Side-chain changes in a nanobody against a bacterial metal-binding protein

The target is a metal-binding protein from Pseudomonadota, or possibly one domain of it: MVYEWDSKLEKGIATMDAVHREFVERVDRALRAPDEELASALQELVAHTHEHFERENRWMEECGFPPIMIHRGEHQRVLEAMEETLRRARGGELAPARQLVEQLPAWFEQHAATMDNALAMHMRHTGHPETTEASNALE

The starting binder is a nanobody of 117 residues: QVQLVESGGGLVQPGGSLRLSCAASRSLLDYRSPGWYRQAPGKERESVASHWAINMTIYADSVKGRFTISRDNAKNTVYLQMNSLKPEDTAVYYCTTRDSRTRERSWGQGTQVTVSS

The site is a helical surface where the target's hydrophobic Val78, Ala81, Leu100 and Trp107 lie among polar residues such as Glu74, Arg77, Glu80, Gln99 and Gln103. The starting binder meets it mainly through CDR2, its second binding loop. Residues are numbered sequentially along each chain, without an antibody scheme.

All structures and binding effects here are computed, and none has been tested by experiment. Each candidate is built from and compared with the parent, the best design so far.

1. With A53T, would the binder be expected to hold the target more firmly? No, less firmly. In CDR2, Ala53 rests against the target's Val78. The larger, polar threonine instead touches and hydrogen-bonds to target Arg77. Binder Met56 gains contact with target Leu104, but binder Ile54 loses its backbone hydrogen bond to target Glu74, suggesting that threonine seats the loop less well in this parent.

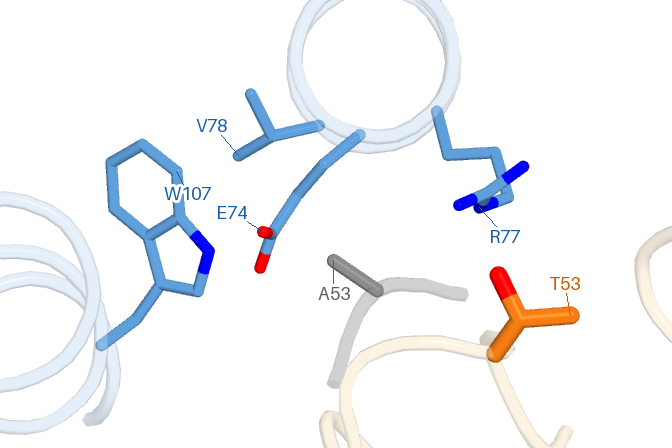
A53T beside target Glu74, Arg77 and Val78, with the old side chain gray, the new one orange and target residues blue. These views use one predicted model apiece and draw its polar contacts as dashes; the text follows the consensus of the predictions, so the two can differ.

2. Is M56I likely to harm binding? No, it is predicted to help. Both side chains at this CDR2 position lie against the target's Leu100 and Trp107, but with isoleucine, binder Asn55 and Thr57 gain hydrogen bonds to target Gln110 and Gln103, respectively. The stiffer, branched side chain may steady the loop on this hydrophobic patch. M56I is carried forward.

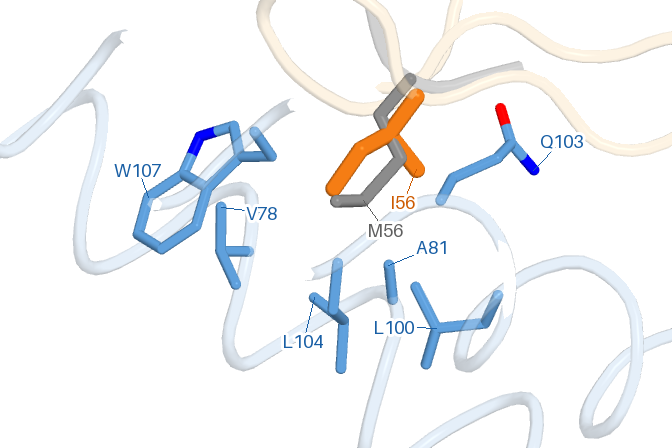
M56I among target Val78, Leu100, Gln103 and Trp107.

3. Do R32Y, I56V and Y59H make the binder bind better? No, predicted binding is worse. In CDR1, the parent's Arg32 hydrogen-bonds to target Gln76 and forms a salt bridge with Glu80, despite the nearby positive charge of Arg77. Tyrosine only grazes that target arginine. Binder Val56 keeps target Trp107 but falls short of Leu100, while binder His59 retains the backbone bond to target Gln99. The losses at either 32 or 56 could be responsible.

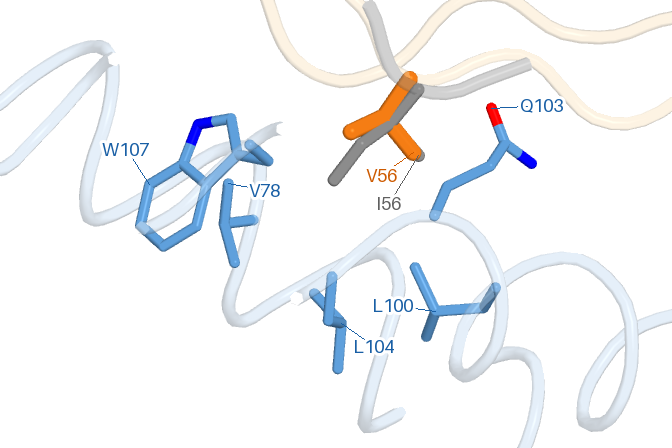
I56V near target Val78, Leu100 and Trp107.

4. Would R32K and I56A give a firmer predicted hold? No, a far weaker one. The binder can no longer be placed reliably on the target, so its new contacts are unknown. Lysine keeps the charge that pairs with target Glu80, but alanine removes most of the side chain covering target Leu100 and Trp107, a plausible source of trouble.

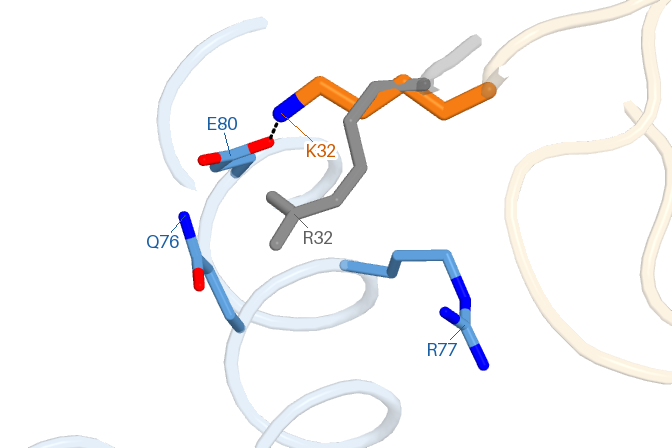
R32K with target Gln76, Arg77 and Glu80.

5. Are W52F, N55D and I58L likely to be harmful? Yes, these CDR2 changes are predicted to do great harm. Phe52 covers the target's Glu80, Ala81 and Glu84 as tryptophan does, and binder residue 58 trades target Pro96 for Gln99 and Leu100. Binder Asp55 loses the hydrogen bond to target Gln110 and hardly reaches Gln103. A negative charge without a partner may be costly, though it is not tested alone.

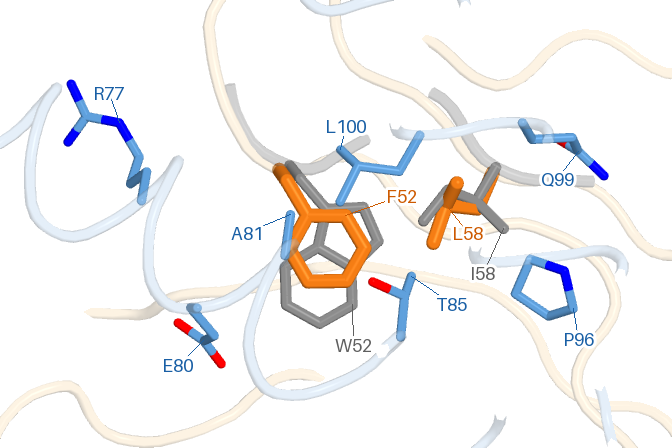
W52F and I58L with target Glu80, Ala81, Pro96, Gln99 and Leu100.

6. Do N55H, Y59R and R98Y improve binding? No, computed binding goes down. Binder His55 leans on target Trp107 and Gln110 without asparagine's hydrogen bond. Binder Arg59 keeps the backbone bond to target Gln99, but the framework's Lys64 loses touch with that glutamine. In CDR3, replacing Arg98 removes a salt bridge to target Glu80, and tyrosine finds no lasting contact. The lost polar pairings may explain the decline.

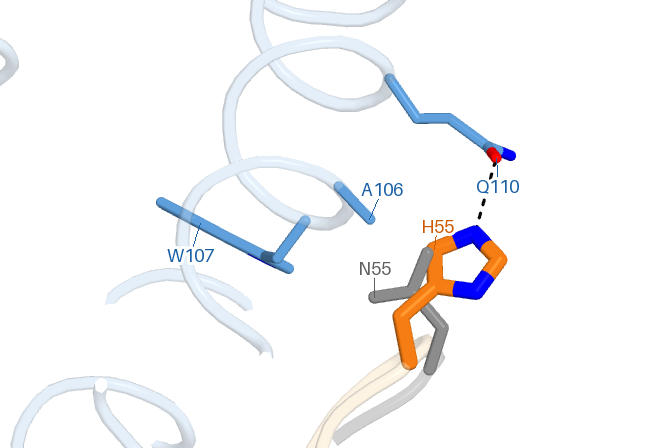
N55H beside target Ala106, Trp107 and Gln110.

7. Given T57L and Y59N, would the binder grip more tightly? No, less tightly by prediction. Both CDR2 positions keep their backbone hydrogen bonds, to target Gln103 and Gln99 respectively. Leucine cannot make threonine's additional side-chain bond to Gln103, and binder Lys64 again parts from Gln99. The tyrosine ring may help organize this edge of the interface, but the two changes cannot be separated.

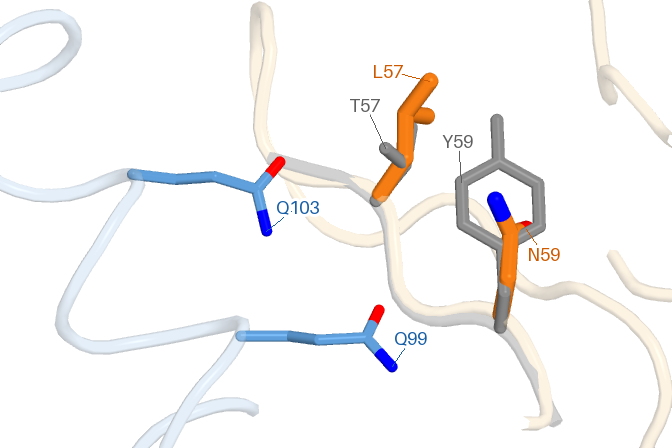
T57L and Y59N opposite target Gln99 and Gln103.

8. Are R32K and A53I likely to hurt binding? Yes, the predicted harm is severe. The parent's Ala53 fits against target Arg77 and Val78, and its Arg32 engages target Gln76 and Glu80. The candidate yields no dependable bound structure, so crowding by isoleucine and poorer bonding by lysine remain guesses.

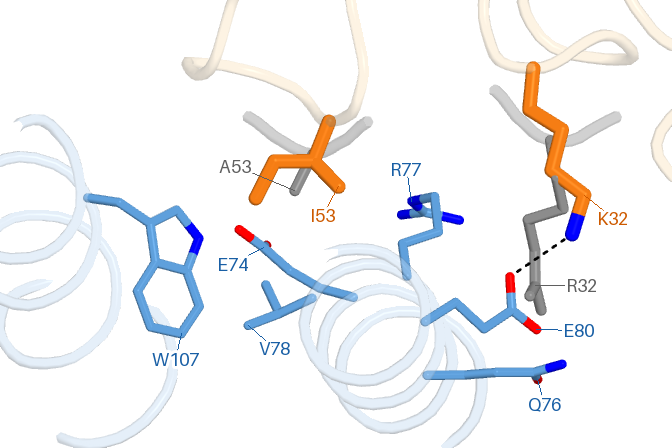
A53I and R32K with target Glu74, Arg77, Val78 and Glu80.

9. Do W52Y and A53T make for better binding? Yes, predicted binding goes up. Binder Tyr52 stays on target Glu80 and Ala81 while releasing Glu84, and binder Thr53 now hydrogen-bonds to target Glu74. The binder's Ser33 gains a hydrogen bond to target Glu80, and its Ile56 and Ile58 reach target Val78 and Thr85, apparently outweighing bonds lost by binder Ile54 and Thr57. Since A53T alone hurts the starting design, its effect may depend on its neighbors, or tyrosine may offset its cost. Both changes enter the parent.

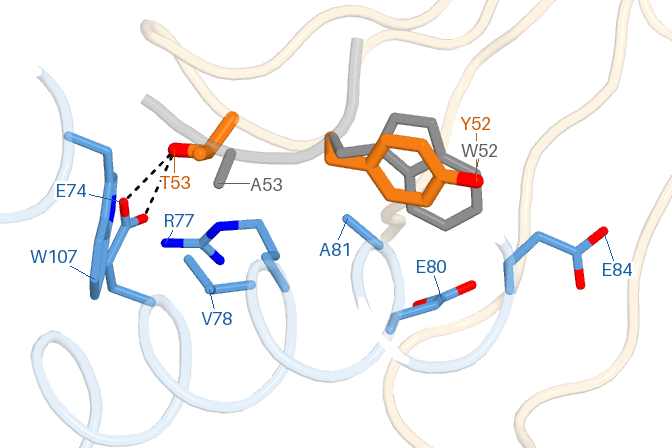
W52Y and A53T with target Glu74, Val78, Glu80, Ala81 and Glu84.

10. With N55R, would the modeled hold be firmer? No, about as firm as before. Binder Asn55 touches target Trp107 and hydrogen-bonds to Gln110, whereas arginine lies along both and also reaches Ala106. The broader contact may balance the loss of that bond and of the one between binder Thr53 and target Glu74. The parent keeps asparagine.

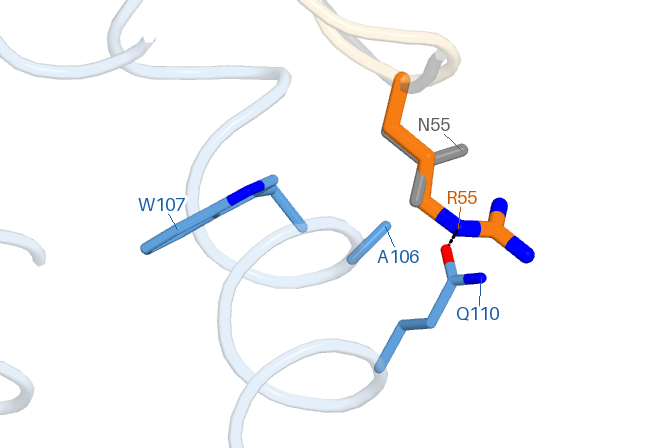
N55R alongside target Ala106, Trp107 and Gln110.

11. Are I56F and Y59L likely to damage binding? Yes, a large loss is predicted. Binder Phe56 keeps isoleucine's contacts with target Val78, Leu100 and Trp107 and adds Gln103 and Leu104, while binder Leu59 preserves the backbone bond to target Gln99. However, the binder's Asn55 and Ile58 come away from target Trp107 and Thr85. The ring may wedge its neighbors off the surface, though losing the tyrosine could also matter.

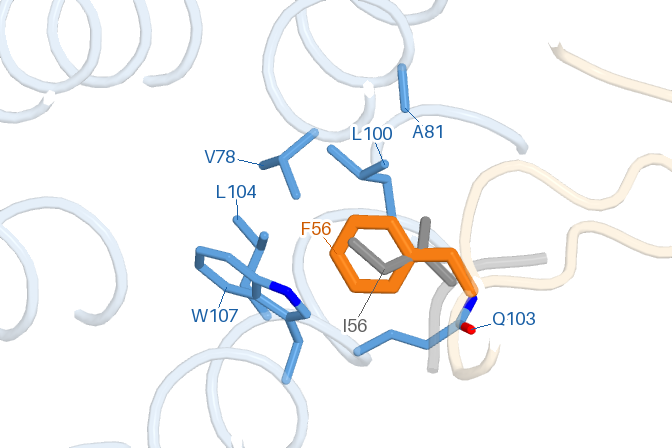
I56F among target Val78, Leu100, Gln103, Leu104 and Trp107.

12. Does Y52E make the binder bind better? No, it is predicted to bind far worse. Glutamate keeps contact with target Ala81 but not Glu80, and binder Ser33 and Thr53 lose their hydrogen bonds to target Glu80 and Glu74. Replacing an aromatic ring with a negative charge beside an acidic surface probably both removes packing and adds repulsion.

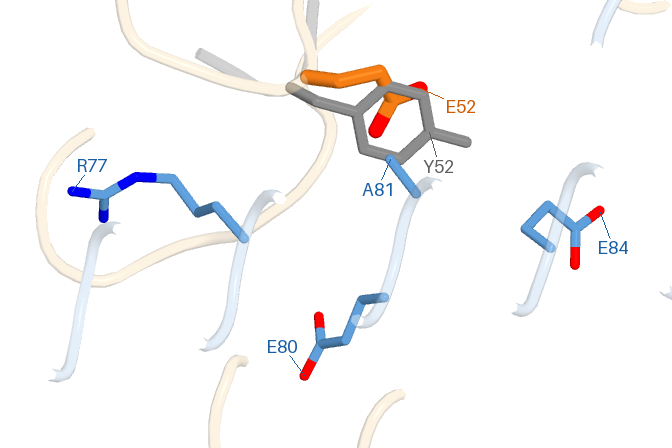
Y52E near target Arg77, Glu80, Ala81 and Glu84.

13. Would S33V, Y52W and I56R tighten the predicted grip? No, they loosen it greatly, and no trustworthy bound arrangement emerges. In CDR1, valine lacks the hydroxyl that Ser33 offers target Glu80, while arginine at binder position 56 would bring a charge into the hydrophobic patch. Both are likelier culprits than tryptophan, which earlier parents accommodate.

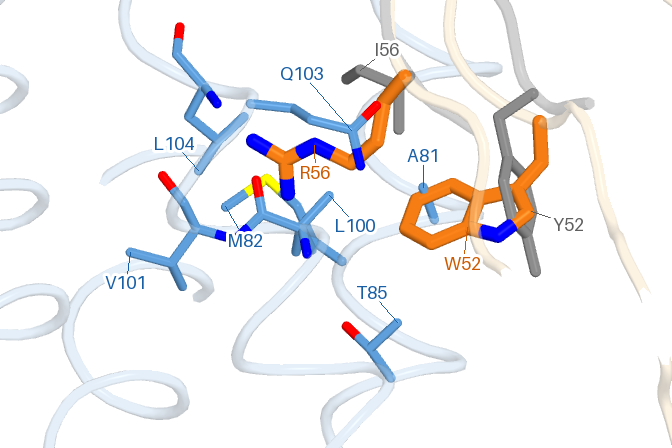
Y52W and I56R, laid onto the parent's pose, with target Ala81, Thr85, Leu100 and Leu104.

14. Are S33N, Y52N and I56V likely to be harmful? Yes, very harmful by prediction. The binder's position is too uncertain for contacts to be read. The changes remove the ring on target Glu80 and Ala81, alter a hydrogen-bond partner of Glu80 and trim the side chain on Leu100, so several supports may weaken together.

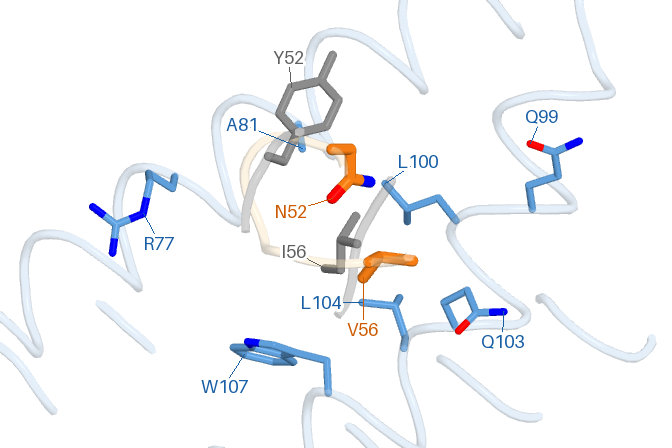
I56V and Y52N with target Arg77, Ala81, Leu100 and Trp107.

15. Do Y52F, N55D and I56M strengthen binding? No, computed binding falls sharply, and the binder shifts on the target. Its Phe52 moves from target Glu80 toward Glu84 and Thr85, its Asp55 lets go of target Trp107 and Gln110, and its Met56 trades target Val78 for Gln103 and Leu104. The hydrogen bonds from binder Ser33 and Thr53 also vanish. As in candidate 5, Phe52 and Asp55 arrive together, so neither can be singled out.

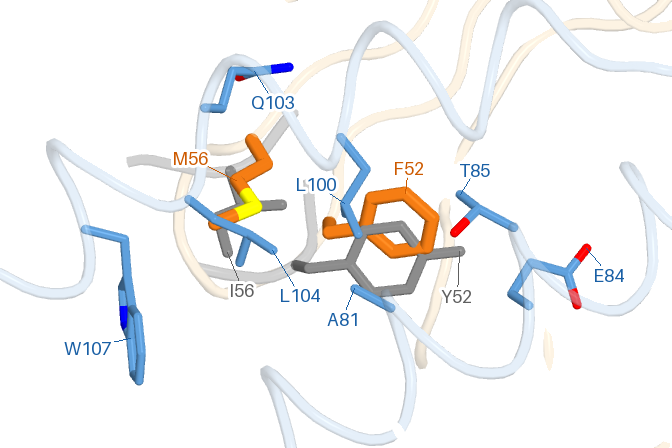
I56M and Y52F with target Ala81, Glu84, Thr85, Leu100 and Trp107.

16. With S33F, would the binder be expected to hold on more firmly? No, far less firmly. Phenylalanine spreads over target Glu80, Ala81 and Glu84 but cannot make serine's hydrogen bond. Binder Tyr52 leaves target Glu80 for Thr85 and a hydrogen bond to Arg88, and binder Thr53 loses target Glu74. The new ring seems to take the tyrosine's place, at a cost the added contacts do not repay.

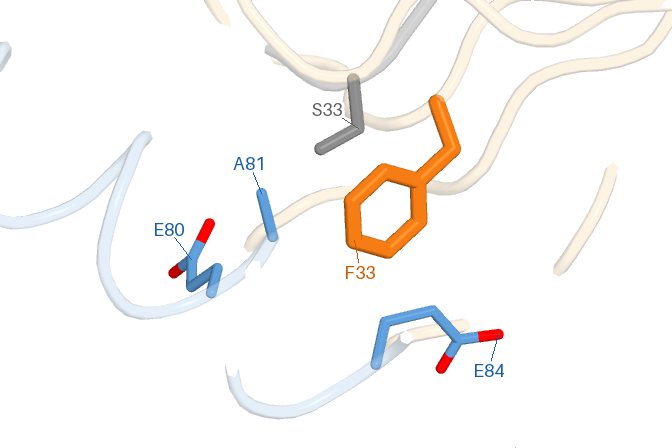
S33F beside target Glu80, Ala81 and Glu84.

17. Are S33K, Y52R and Y59W likely to impair binding? Yes, a steep drop is predicted. Positive charges might seem to suit target Glu80, but they replace the hydroxyl and ring that the parent sets against it, while tryptophan adds bulk near target Gln99. With no credible placement of the binder, the cause stays unresolved.

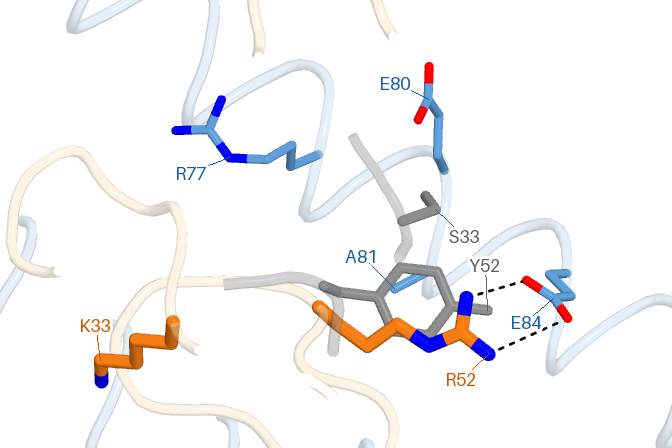
Y52R and S33K with target Arg77, Glu80, Ala81 and Glu84.

18. Do L29S, R32T and T57I make the binder bind better? Yes, predicted binding rises. Binder Thr32 still touches target Arg77 and replaces the salt bridge to Glu80 with a hydrogen bond, perhaps easing repulsion between the arginines. In CDR3, Arg103 gains a salt bridge to target Glu80, and Ser100 a backbone bond to target Gln76, although binder Thr53 loses its bond to target Glu74. Binder Ile57 keeps the backbone bond to target Gln103, and CDR1 position 29 has no stable contact before or after. All three changes are kept, with their separate contributions unknown.

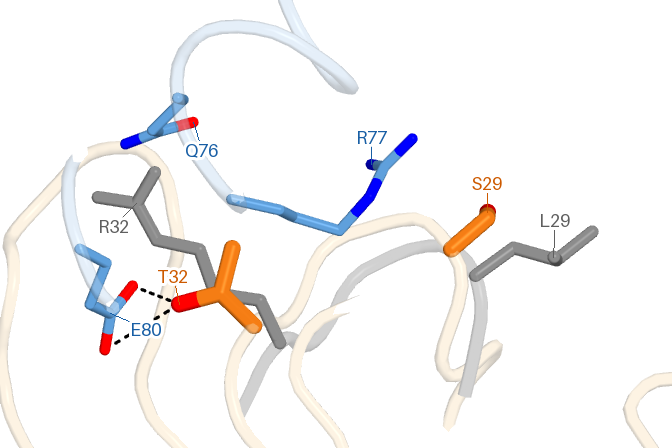
R32T and L29S with target Gln76, Arg77 and Glu80.

Candidate 18 is the best design overall. It carries L29S, R32T, W52Y, A53T, M56I and T57I, and is predicted to bind far better than the starting nanobody.

Its sequence is: QVQLVESGGGLVQPGGSLRLSCAASRSLSDYTSPGWYRQAPGKERESVASHYTINIIIYADSVKGRFTISRDNAKNTVYLQMNSLKPEDTAVYYCTTRDSRTRERSWGQGTQVTVSS

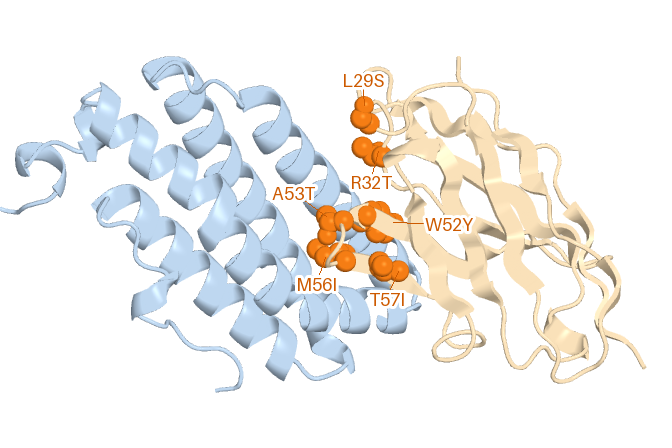
The whole final complex, with the target pale blue, the binder pale orange and side chains that differ from the start as orange spheres.

What does this target want from a binder? The predictions favor a medium-sized, branched hydrophobic residue at binder position 56, set against target Val78, Leu100 and Trp107. Isoleucine beats methionine directly, and candidates with smaller, aromatic or charged residues there all fare worse, though each carries other changes.

Around target Glu80 and Ala81, they favor tyrosine or tryptophan at binder position 52 and a small hydrogen-bonding serine at 33. The best design also meets Glu80 with its Thr32, Arg98 and Arg103, so the positive charge comes from CDR3 while a neutral residue lies beside target Arg77. Binder Thr53 is favored only in the company of Tyr52 and Ile56, and position 55 accepts asparagine or arginine.

Binder positions 57 and 59 hold target Gln103 and Gln99 through the backbone, with Ile58 between them resting on target Pro96, Gln99 and Leu100. Threonine or isoleucine serves at 57. Tyrosine is the safer choice at 59, since every combination replacing it loses ground.

The predictions argue most clearly against glutamate at binder position 52 and a bulky ring at 33, and more tentatively against aspartate at 55. Throughout, they favor side chains that fit alongside their neighbors over those that simply touch more of the target.